Antibody substitutions at the surface of YqfC

The target is the sporulation protein YqfC from Caldicellulosiruptor. Its site consists mainly of strands and adjoining loops, where a tyrosine and several aliphatic side chains lie among charged residues. The binder is an antibody Fv.

Target sequence: MKKSKTLKEVIQASQVPREIITNEPRITLIGEDEVVVENHKGLILYEEGLVKINTVRHPLYIKGSGLLIKKMDEEVMVISGRIRSIEYISLNEEKEK

Starting design: VH: EVKLEESGGGLVQPGGSMKLSCAASGFTFSKYSMNWVRQSPEKGLEWVAEIRVFPNEEAIYYAESVKERFTILRDDSKSSVYLQMNSLRAEDTGIYYCSRVVYKGKNPPLAYMDVWGAGTTVTVSS VL: DIQMTQSPTSLSASVGETVTITCRTSENIFNALTWYQQKQGKSPQVLVYNADKLADGVPSRFSGSGSGTQYSLKINSLQPEDFGTYYCQHSLKARRTFGGGTKLEIK

Predicted structure:
Amino acid sequence: MKKSKTLKEVIQASQVPREIITNEPRITLIGEDEVVVENHKGLILYEEGLVKINTVRHPLYIKGSGLLIKKMDEEVMVISGRIRSIEYISLNEEKEK
Amino acid sequence: EVKLEESGGGLVQPGGSMKLSCAASGFTFSKYSMNWVRQSPEKGLEWVAEIRVFPNEEAIYYAESVKERFTILRDDSKSSVYLQMNSLRAEDTGIYYCSRVVYKGKNPPLAYMDVWGAGTTVTVSS
Amino acid sequence: DIQMTQSPTSLSASVGETVTITCRTSENIFNALTWYQQKQGKSPQVLVYNADKLADGVPSRFSGSGSGTQYSLKINSLQPEDFGTYYCQHSLKARRTFGGGTKLEIK
């Protein structure tokens, strides 16, 4: 517990300017009904209740209902619908199910 | 030479079962997603199922019309994909193709079938 | 599922003519569209992917276009070997669907 808080403090103190930051995804949740994903690495899966998006990290899972991709280009993806969760799912968490 | 060869088709009664096989050669089978697609005069081409191999997960998808009745399976050691078909109906009659899936592009990812077998015919008599 | 509507259902044309086949989709598929050609008695072969990219070995008289919910396949200077049935398919969602097909007959 204390070690995880210490790690967060180290990350915060080591922030770098934007032009040096790797192509990390930026995720903006607008209310409960729109997600904007920037710097994505492409669409993996598109279903009514799940949008899976590739990133430089783990795949990003957007779960909900009535999910619709409103916009998709090389840099930006906009998903509308009722958003229930936004998750990075690691391989270990998938195998526990 | 890349080849896909389907087998196992034939005549079957409604409610019956049948297993189709597809033997692959000429490529590294374990690196490719595989499809089943069927064809009838009434509906033309109809996608049936995919068994996917992606960097992050293995996944299986079915057409709504066959969900819970059909099972797609693969055996990488035999370079083969299978389609187990249960509770067959007259509307399942058609030519069944296996196909190799290619993914190109990122946005959106494009999946298309670049190699198809010659097909095997399934007839469900009513 | 995304509905794919092809038109016309059938088409007759003479060698040397230019023909266009259309595919409408029930939602935006962001150019995730593939055109297949099926000659009589053969399995389908890919012609165009990503709406406008020619597959290897496909003659340049074939071209794809479109965006959003409307896509087209154009065949310039029709040849006898172009006779057959043409299908569009989307790959945007996991459950892929085909159009109903367009049968091209040579007069």
């Amino acid at each position: 517990m204390k070690k995880s808080k210490t790690l967060k403090e180290v990350i915060q103190a080591s922030q770098v300017p934007r032009e040096i930051i790797t192509n990390e995804p930026r995720i903006t949740l607008i209310g409960e009904d729109e997600v904007v994903v920037e710097n994505h690495k492409g669409l993996i899966l598109y279903e009514e209740g799940l949008v899976k998006i590739n990133t430089v990290r783990h795949p990003l899972y957007i779960k909900g209902s009535g999910l619709l991709i409103k916009k998709m280009d090389e840099e930006v993806m906009v998903i509308s619908g009722r958003i229930r969760s936004i998750e990075y799912i690691s391989l270990n968490e998938e195998k526990e199910k | 030479e890349v080849k896909l060869e389907e087998s196992g088709g034939g005549l079957v009664q409604p409610g019956g079962s049948m297993k189709l096989s597809c033997a692959a050669s000429g490529f590294t089978f374990s690196k490719y997603s595989m499809n089943w697609v069927r064809q009838s005069p009434e509906k033309g081409l109809e996608w049936v199922a995919e068994i996917r191999v992606f960097p992050n997960e293995e996944a299986i998808y079915y057409a709504e019309s066959v969900k819970e009745r059909f099972t797609i399976l693969r055996d990488d050691s035999k370079s083969s994909v299978y389609l187990q078909m249960n509770s067959l109906r007259a509307e399942d009659t058609g030519i069944y193709y296996c196909s190799r899936v290619v993914y190109k592009g990122k946005n959106p990812p494009l999946a298309y079938m670049d190699v198809w077998g010659a097909g095997t015919t399934v007839t469900v008599s009513s | 599922d995304i509905q794919m509507t092809q038109s016309p259902t059938s088409l007759s044309a003479s060698v040397g003519e230019t023909v266009t086949i259309t595919c409408r989709t029930s939602e935006n598929i962001f150019n995730a569209l593939t055109w297949y050609q099926q000659k009589q008695g053969k399995s389908p072969q890919v012609l165009v992917y990503n709406a406008d990219k020619l597959a290897d070995g496909v003659p340049s008289r074939f071209s794809g276009s479109g965006s959003g919910t409307q896509y087209s396949l154009k065949i310039n200077s029709l040849q006898p070997e172009d006779f057959g049935t043409y299908y569009c398919q989307h790959s945007l969602k996991a459950r892929r669907t085909f159009g109903g097909g367009t049968k091209l007959e040579i007069k």

Every structure and every verdict on binding here comes from computation, not from experiment. Numbering is sequential along each chain; antibody residues carry VH or VL, and residues without a chain name belong to the target.

The first mutant, VH R52S + VH N107D + VL F30Y + VL L92F, ranks far worse than the starting design. It cannot be placed reliably on the target, so its contacts are unknown. Originally VH N107, in CDR-H3, lies against M72 and D73 and hydrogen-bonds to the D73 backbone. An aspartate there might be repelled by D73, though any of the four substitutions could be responsible.

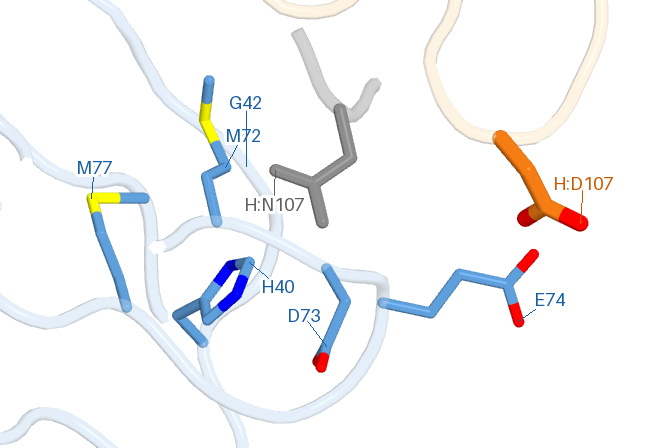
VH N107D is overlaid on the earlier pose near M72, D73 and E74, with the old side chain gray, the new one orange and target residues blue. The close-ups each come from a single predicted structure, whose polar contacts are dashed; the text counts only contacts that most of the models share.

With VL L92N + VL K93N, predicted binding is far weaker. Both original CDR-L3 residues rest against Y46. No dependable pose emerges, but short, polar asparagines are probably poor replacements for the hydrocarbon that leucine and lysine offer an aromatic ring.

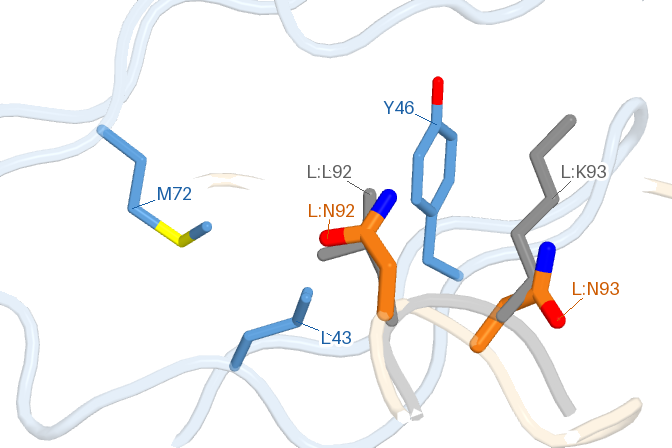
VL L92N + VL K93N is overlaid on the earlier pose beside L43, Y46 and M72.

VH R52M + VH P109F + VL F30M is computed to be highly unfavorable, and its placement is uncertain. In the starting design, VL F30 of CDR-L1 spreads over I69, K70, K71 and M72, VH P109 meets L43, and VH R52 only grazes I44. Giving up the broad ring or the rigid proline could be costly.

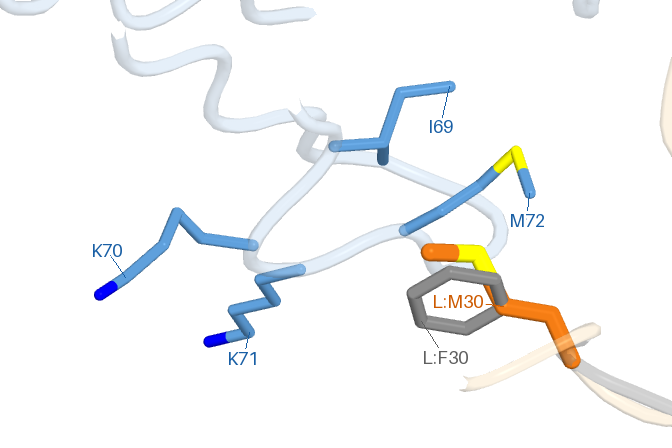
VL F30M is superimposed on the earlier pose, with I69, K70, K71 and M72.

Predicted affinity decreases with VH N107T + VH P108M + VL L92F. The phenylalanine reaches beyond Y46 to L43 and I69, and the methionine keeps the proline's contact with M72. However, the threonine leaves M72 and D73 for E74, and hydrogen bonds disappear both at the D73 backbone and between VL E27 and Y46. These polar losses may outweigh the added packing.

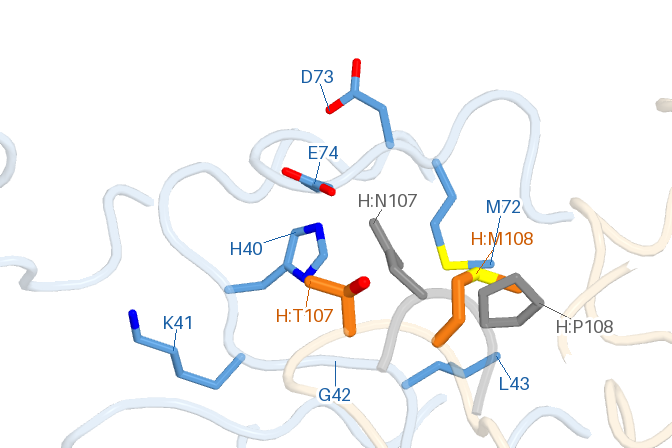
VH N107T + VH P108M is shown with M72, D73 and E74.

VH Y32H + VH E57F + VH N107K + VH P108I ranks about level with the starting design, which remains the running best. VH K107 hydrogen-bonds to the backbones of H40, L43 and E74, VH I108 stays on M72, and VH H32 makes no lasting contact. In CDR-H2, VH F57 touches E94 but forfeits the glutamate's salt bridge to K52. Gains and losses may cancel.

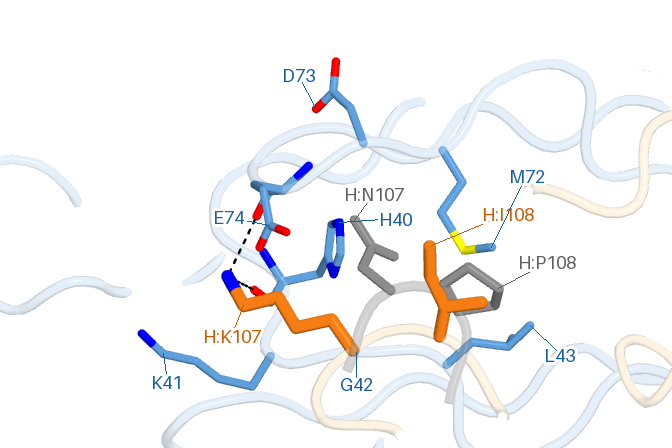
VH N107K + VH P108I appears among H40, L43, M72 and E74.

VH E57D + VH P109R + VL A94G is expected to reduce affinity greatly. Without a trustworthy pose, the reasons are conjecture: aspartate may fall short of K52, arginine brings charge to where proline meets the nonpolar L43, and glycine may loosen CDR-L3.

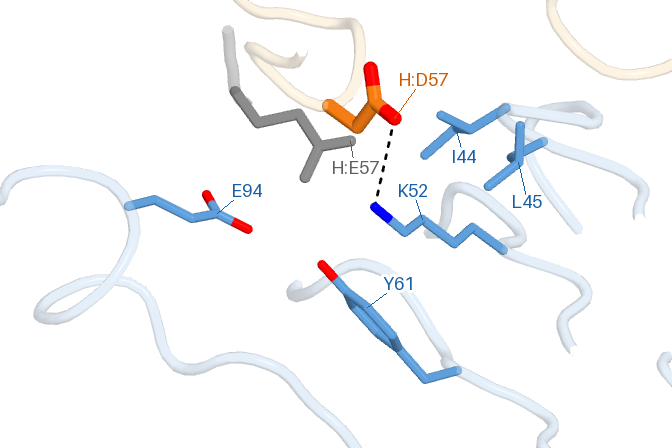
VH E57D is drawn with I44, L45, K52 and E94.

The mutant VH E57F + VH N107F + VH P108W + VH P109V ranks worse. VH F107 covers H40, G42, L43 and M72, VH W108 trades M72 for I44 and a main-chain hydrogen bond with L43, and VH V109 touches L43 and I44. This greasier surface apparently fails to repay the lost K52 salt bridge and D73 hydrogen bond.

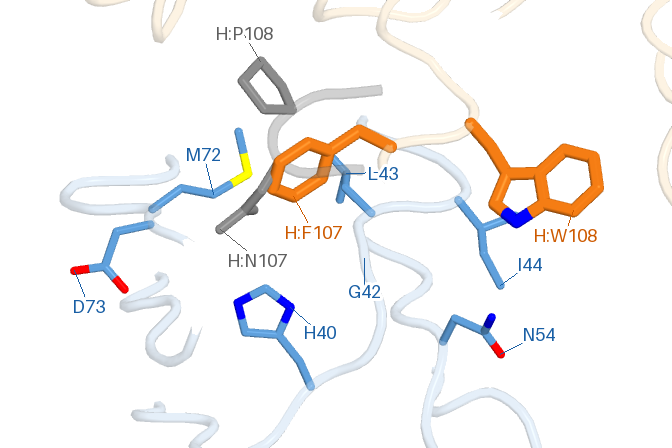
VH N107F + VH P108W is shown near H40, L43, I44 and M72, with the old binder superimposed on the new pose.

For VH K106R + VH P108A + VL L92R, predicted binding is much weaker, with no settled binding mode. VH K106 only brushes K41 and G42, so the likelier costs are trimming the proline against M72 and replacing the leucine against Y46 with a charged residue.

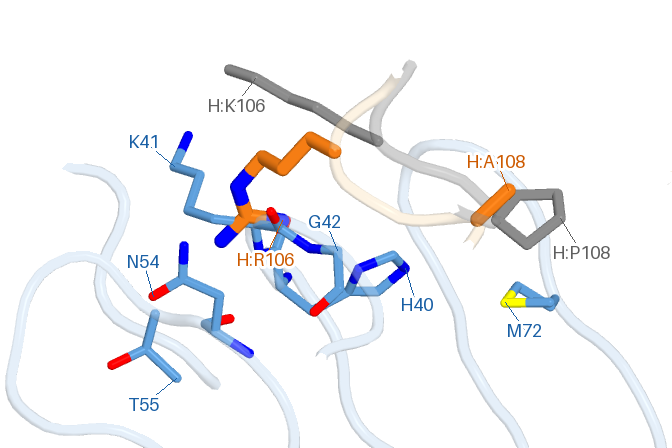
VH K106R + VH P108A is overlaid on the earlier pose beside K41, G42 and M72.

VH K106N + VH L110I + VL L92F ranks better and becomes the running best. Unlike the loosely engaged lysine, VH N106 hydrogen-bonds to the K41 backbone and pairs its main chain with that of L43. VL F92 extends from Y46 to L43, I69 and M72, while VH I110, like the leucine, has no persistent contact. VL E27 also gains L68, and VL A94 forms a main-chain hydrogen bond with Y46. The new backbone bonds plausibly help, though no substitution is tested alone.

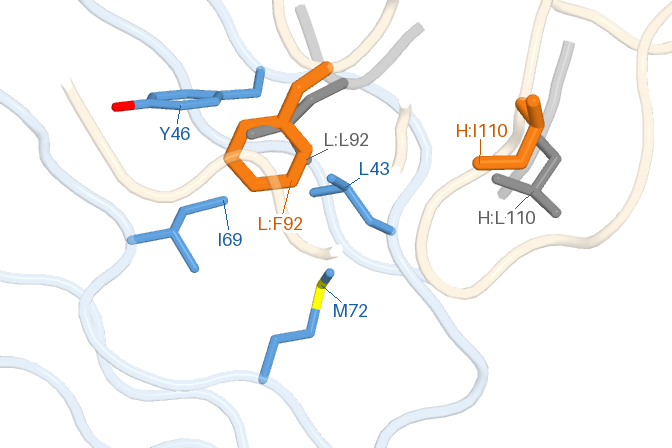
VL L92F + VH L110I appears with L43, Y46, I69 and M72.

On that background, VH E57D + VL F30Y + VL F92Y + VL A94P is computed to be strongly unfavorable. The complex cannot be modelled with confidence. Proline lacks an amide hydrogen and could disrupt the pairing of VL A94 with Y46, while both tyrosines would bring hydroxyls toward the nonpolar I69 and M72.

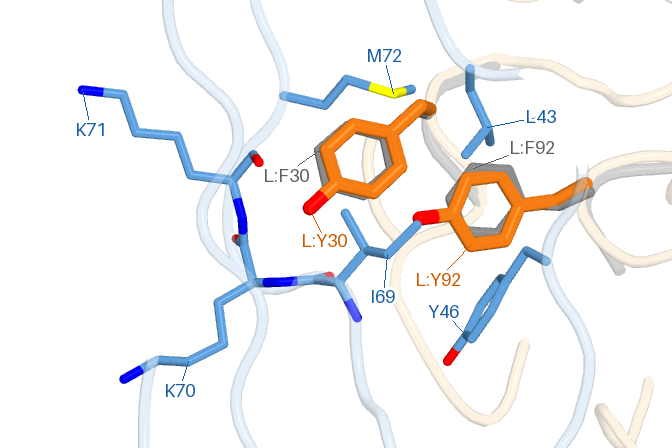
VL F92Y + VL F30Y is superimposed on the earlier pose near Y46, I69 and M72.

Predicted affinity increases with VL F92L + VL A94L, and both substitutions are carried forward. The restored VL L92 touches only Y46, but VL L94 keeps the main-chain bond to Y46 and adds side-chain packing against L45 and E47. That added reach may more than compensate for the smaller residue at VL 92 and for packing lost between VH E57 and K52 and between VH N107 and G42.

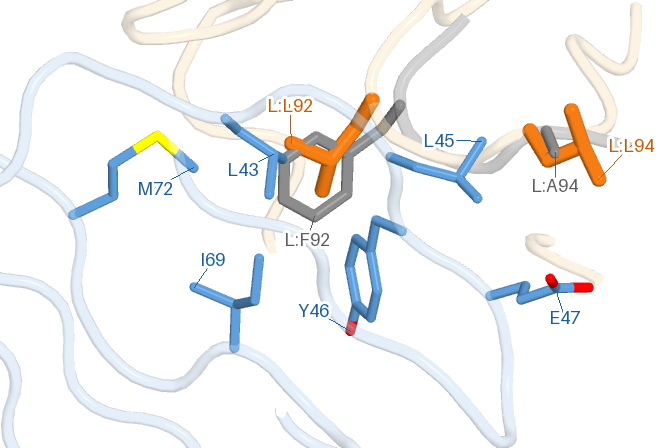
VL F92L + VL A94L is drawn beside L45, Y46, E47 and I69.

VH N106K + VH P108V + VL L92F ranks far worse than this running best. The valine holds M72 and the phenylalanine regains its wider contacts, but VH K106 gives up the backbone bonds to K41 and L43. VH N107 picks up the L43 bond while losing its own to D73, so CDR-H3 is probably less securely anchored.

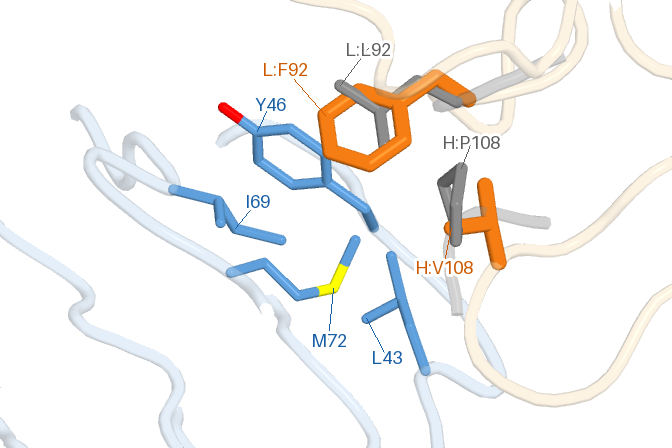
VL L92F + VH P108V is shown with L43, Y46, I69 and M72.

With VH P109G + VL L92F, predicted affinity decreases sharply. The phenylalanine again packs broadly, yet glycine scarcely reaches L43, and VH N106 loses its hold on K41, G42 and L43. A new hydrogen bond from VH R52 to the I44 backbone does not rescue the mutant. The proline may shape the loop as well as cover L43.

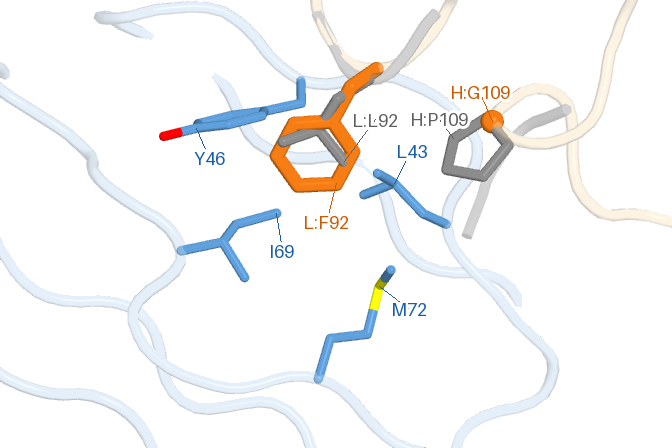
VL L92F + VH P109G appears beside L43, Y46, I69 and M72.

VH N106K + VH N107K + VH P108V + VL K93R is expected to enhance affinity and becomes the running best. VH K106 again surrenders its backbone bonds, but now VH K107 lies along H40, K41 and G42, hydrogen-bonds to the backbones of H40, L43 and E74, and forms a salt bridge with E74. VH V108 retains M72. VL R93 rests on Y46 as the lysine does, and adds hydrogen bonds to Y46 and the L67 backbone. Since VH N106K + VH P108V also occurs in a much poorer mutant, VH K107 and VL R93 are the likelier sources of the gain.

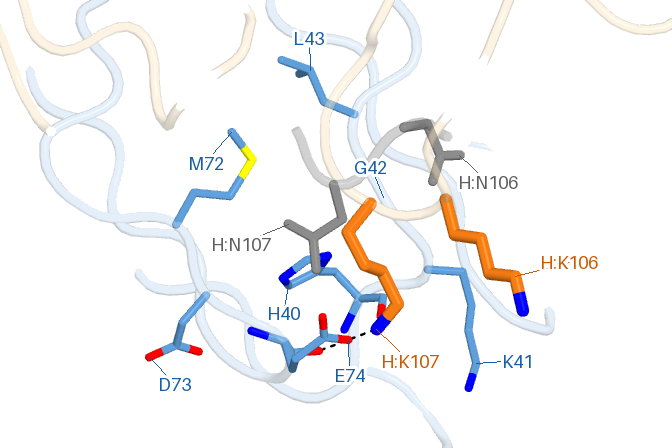
VH N107K + VH N106K is drawn among H40, K41, G42, L43 and E74.

Predicted binding is far weaker for VL E27A + VL L92M + VL R93Y + VL L94S. The methionine and tyrosine still touch Y46, and the tyrosine reaches E48, but the hydrogen bonds from VL E27 and VL R93 are gone. Serine keeps the main-chain bond to Y46 while losing L45 and E47. Simply touching Y46 seems insufficient.

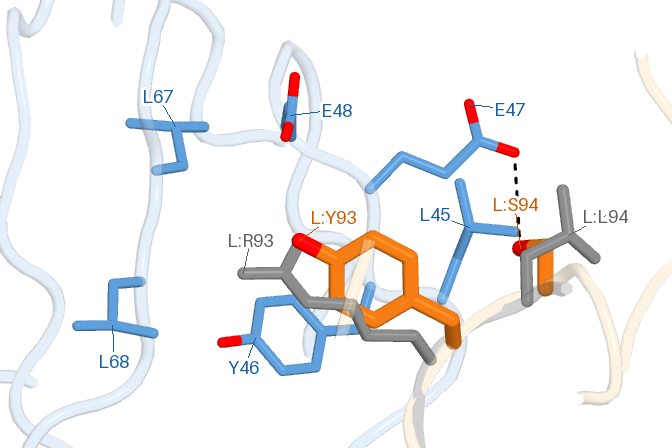
VL R93Y + VL L94S is shown with L45, Y46, E47, E48 and L67.

VH E57F + VL R93S is computed to be unfavorable. The phenylalanine settles against L91, E94 and K95, and neighboring CDR-H2 residues gain contacts, but the K52 salt bridge is lost. Serine stays against Y46 without either of the arginine's hydrogen bonds. Once more, extra packing appears not to replace specific polar bonds.

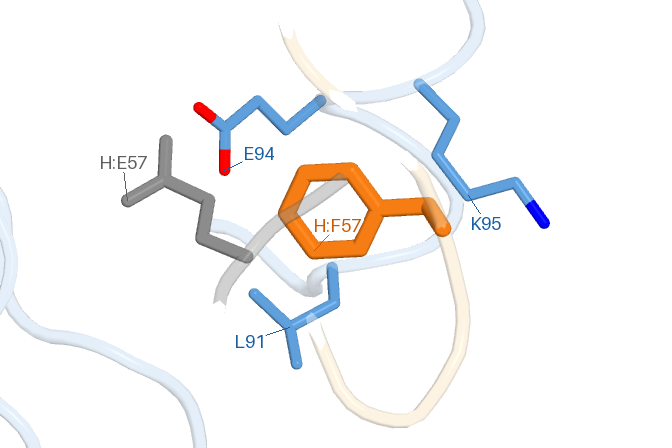
VH E57F appears near L91, E94 and K95, with the old binder overlaid on the new pose.

VH E58H + VL F30H + VL R93Y ranks far worse and yields no reliable pose. VH E58 has no lasting target contact, so suspicion falls on the smaller, more polar ring facing I69 and M72 and on the loss of the arginine's hydrogen bonds.

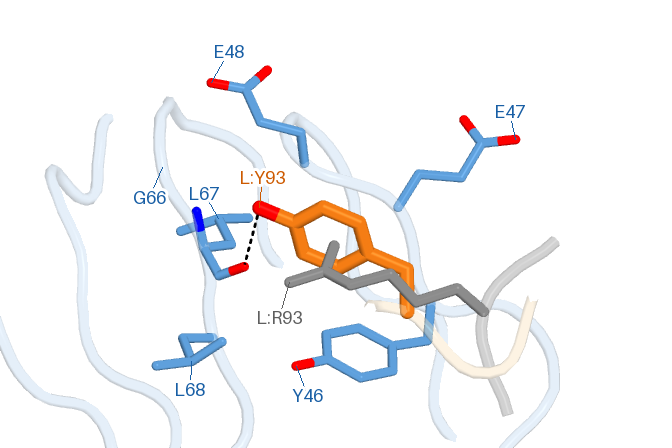
VL R93Y is drawn with Y46, E48, L67 and L68.

The best design overall carries VH N107K + VH P108V + VH L110I + VL K93R + VL A94L. It ranks far better than the start, and its interface is predicted with confidence.

Final design: VH: EVKLEESGGGLVQPGGSMKLSCAASGFTFSKYSMNWVRQSPEKGLEWVAEIRVFPNEEAIYYAESVKERFTILRDDSKSSVYLQMNSLRAEDTGIYYCSRVVYKGKKVPIAYMDVWGAGTTVTVSS VL: DIQMTQSPTSLSASVGETVTITCRTSENIFNALTWYQQKQGKSPQVLVYNADKLADGVPSRFSGSGSGTQYSLKINSLQPEDFGTYYCQHSLRLRRTFGGGTKLEIK

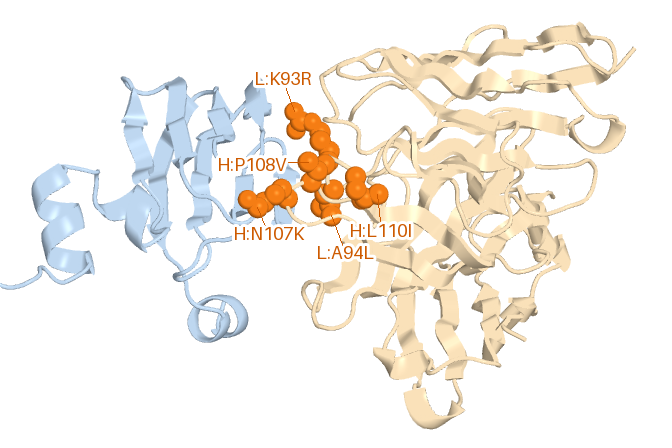
The final complex shows the target in pale blue and the binder in pale orange, with side chains that differ from the start as orange spheres.

The predictions favor a binder that grips both Y46 and the backbone from H40 to L43. Around Y46, they favor hydrogen bonds from VL E27 and VL R93, leucine at VL 92, and a leucine at VL 94 that covers L45 and E47. In CDR-H3, they favor a polar anchor, either asparagine at VH 106 or a lysine at VH 107 that also reaches E74, followed by a compact nonpolar residue on M72 and proline on L43. Phenylalanine at VL 30 suits the I69 and M72 patch, and glutamate at VH 57 suits K52. Although every mutant combines substitutions, the predictions argue against replacing VH P109 or VL F30, putting polar residues at VL 92, and trading hydrogen bonds or salt bridges for hydrophobic bulk.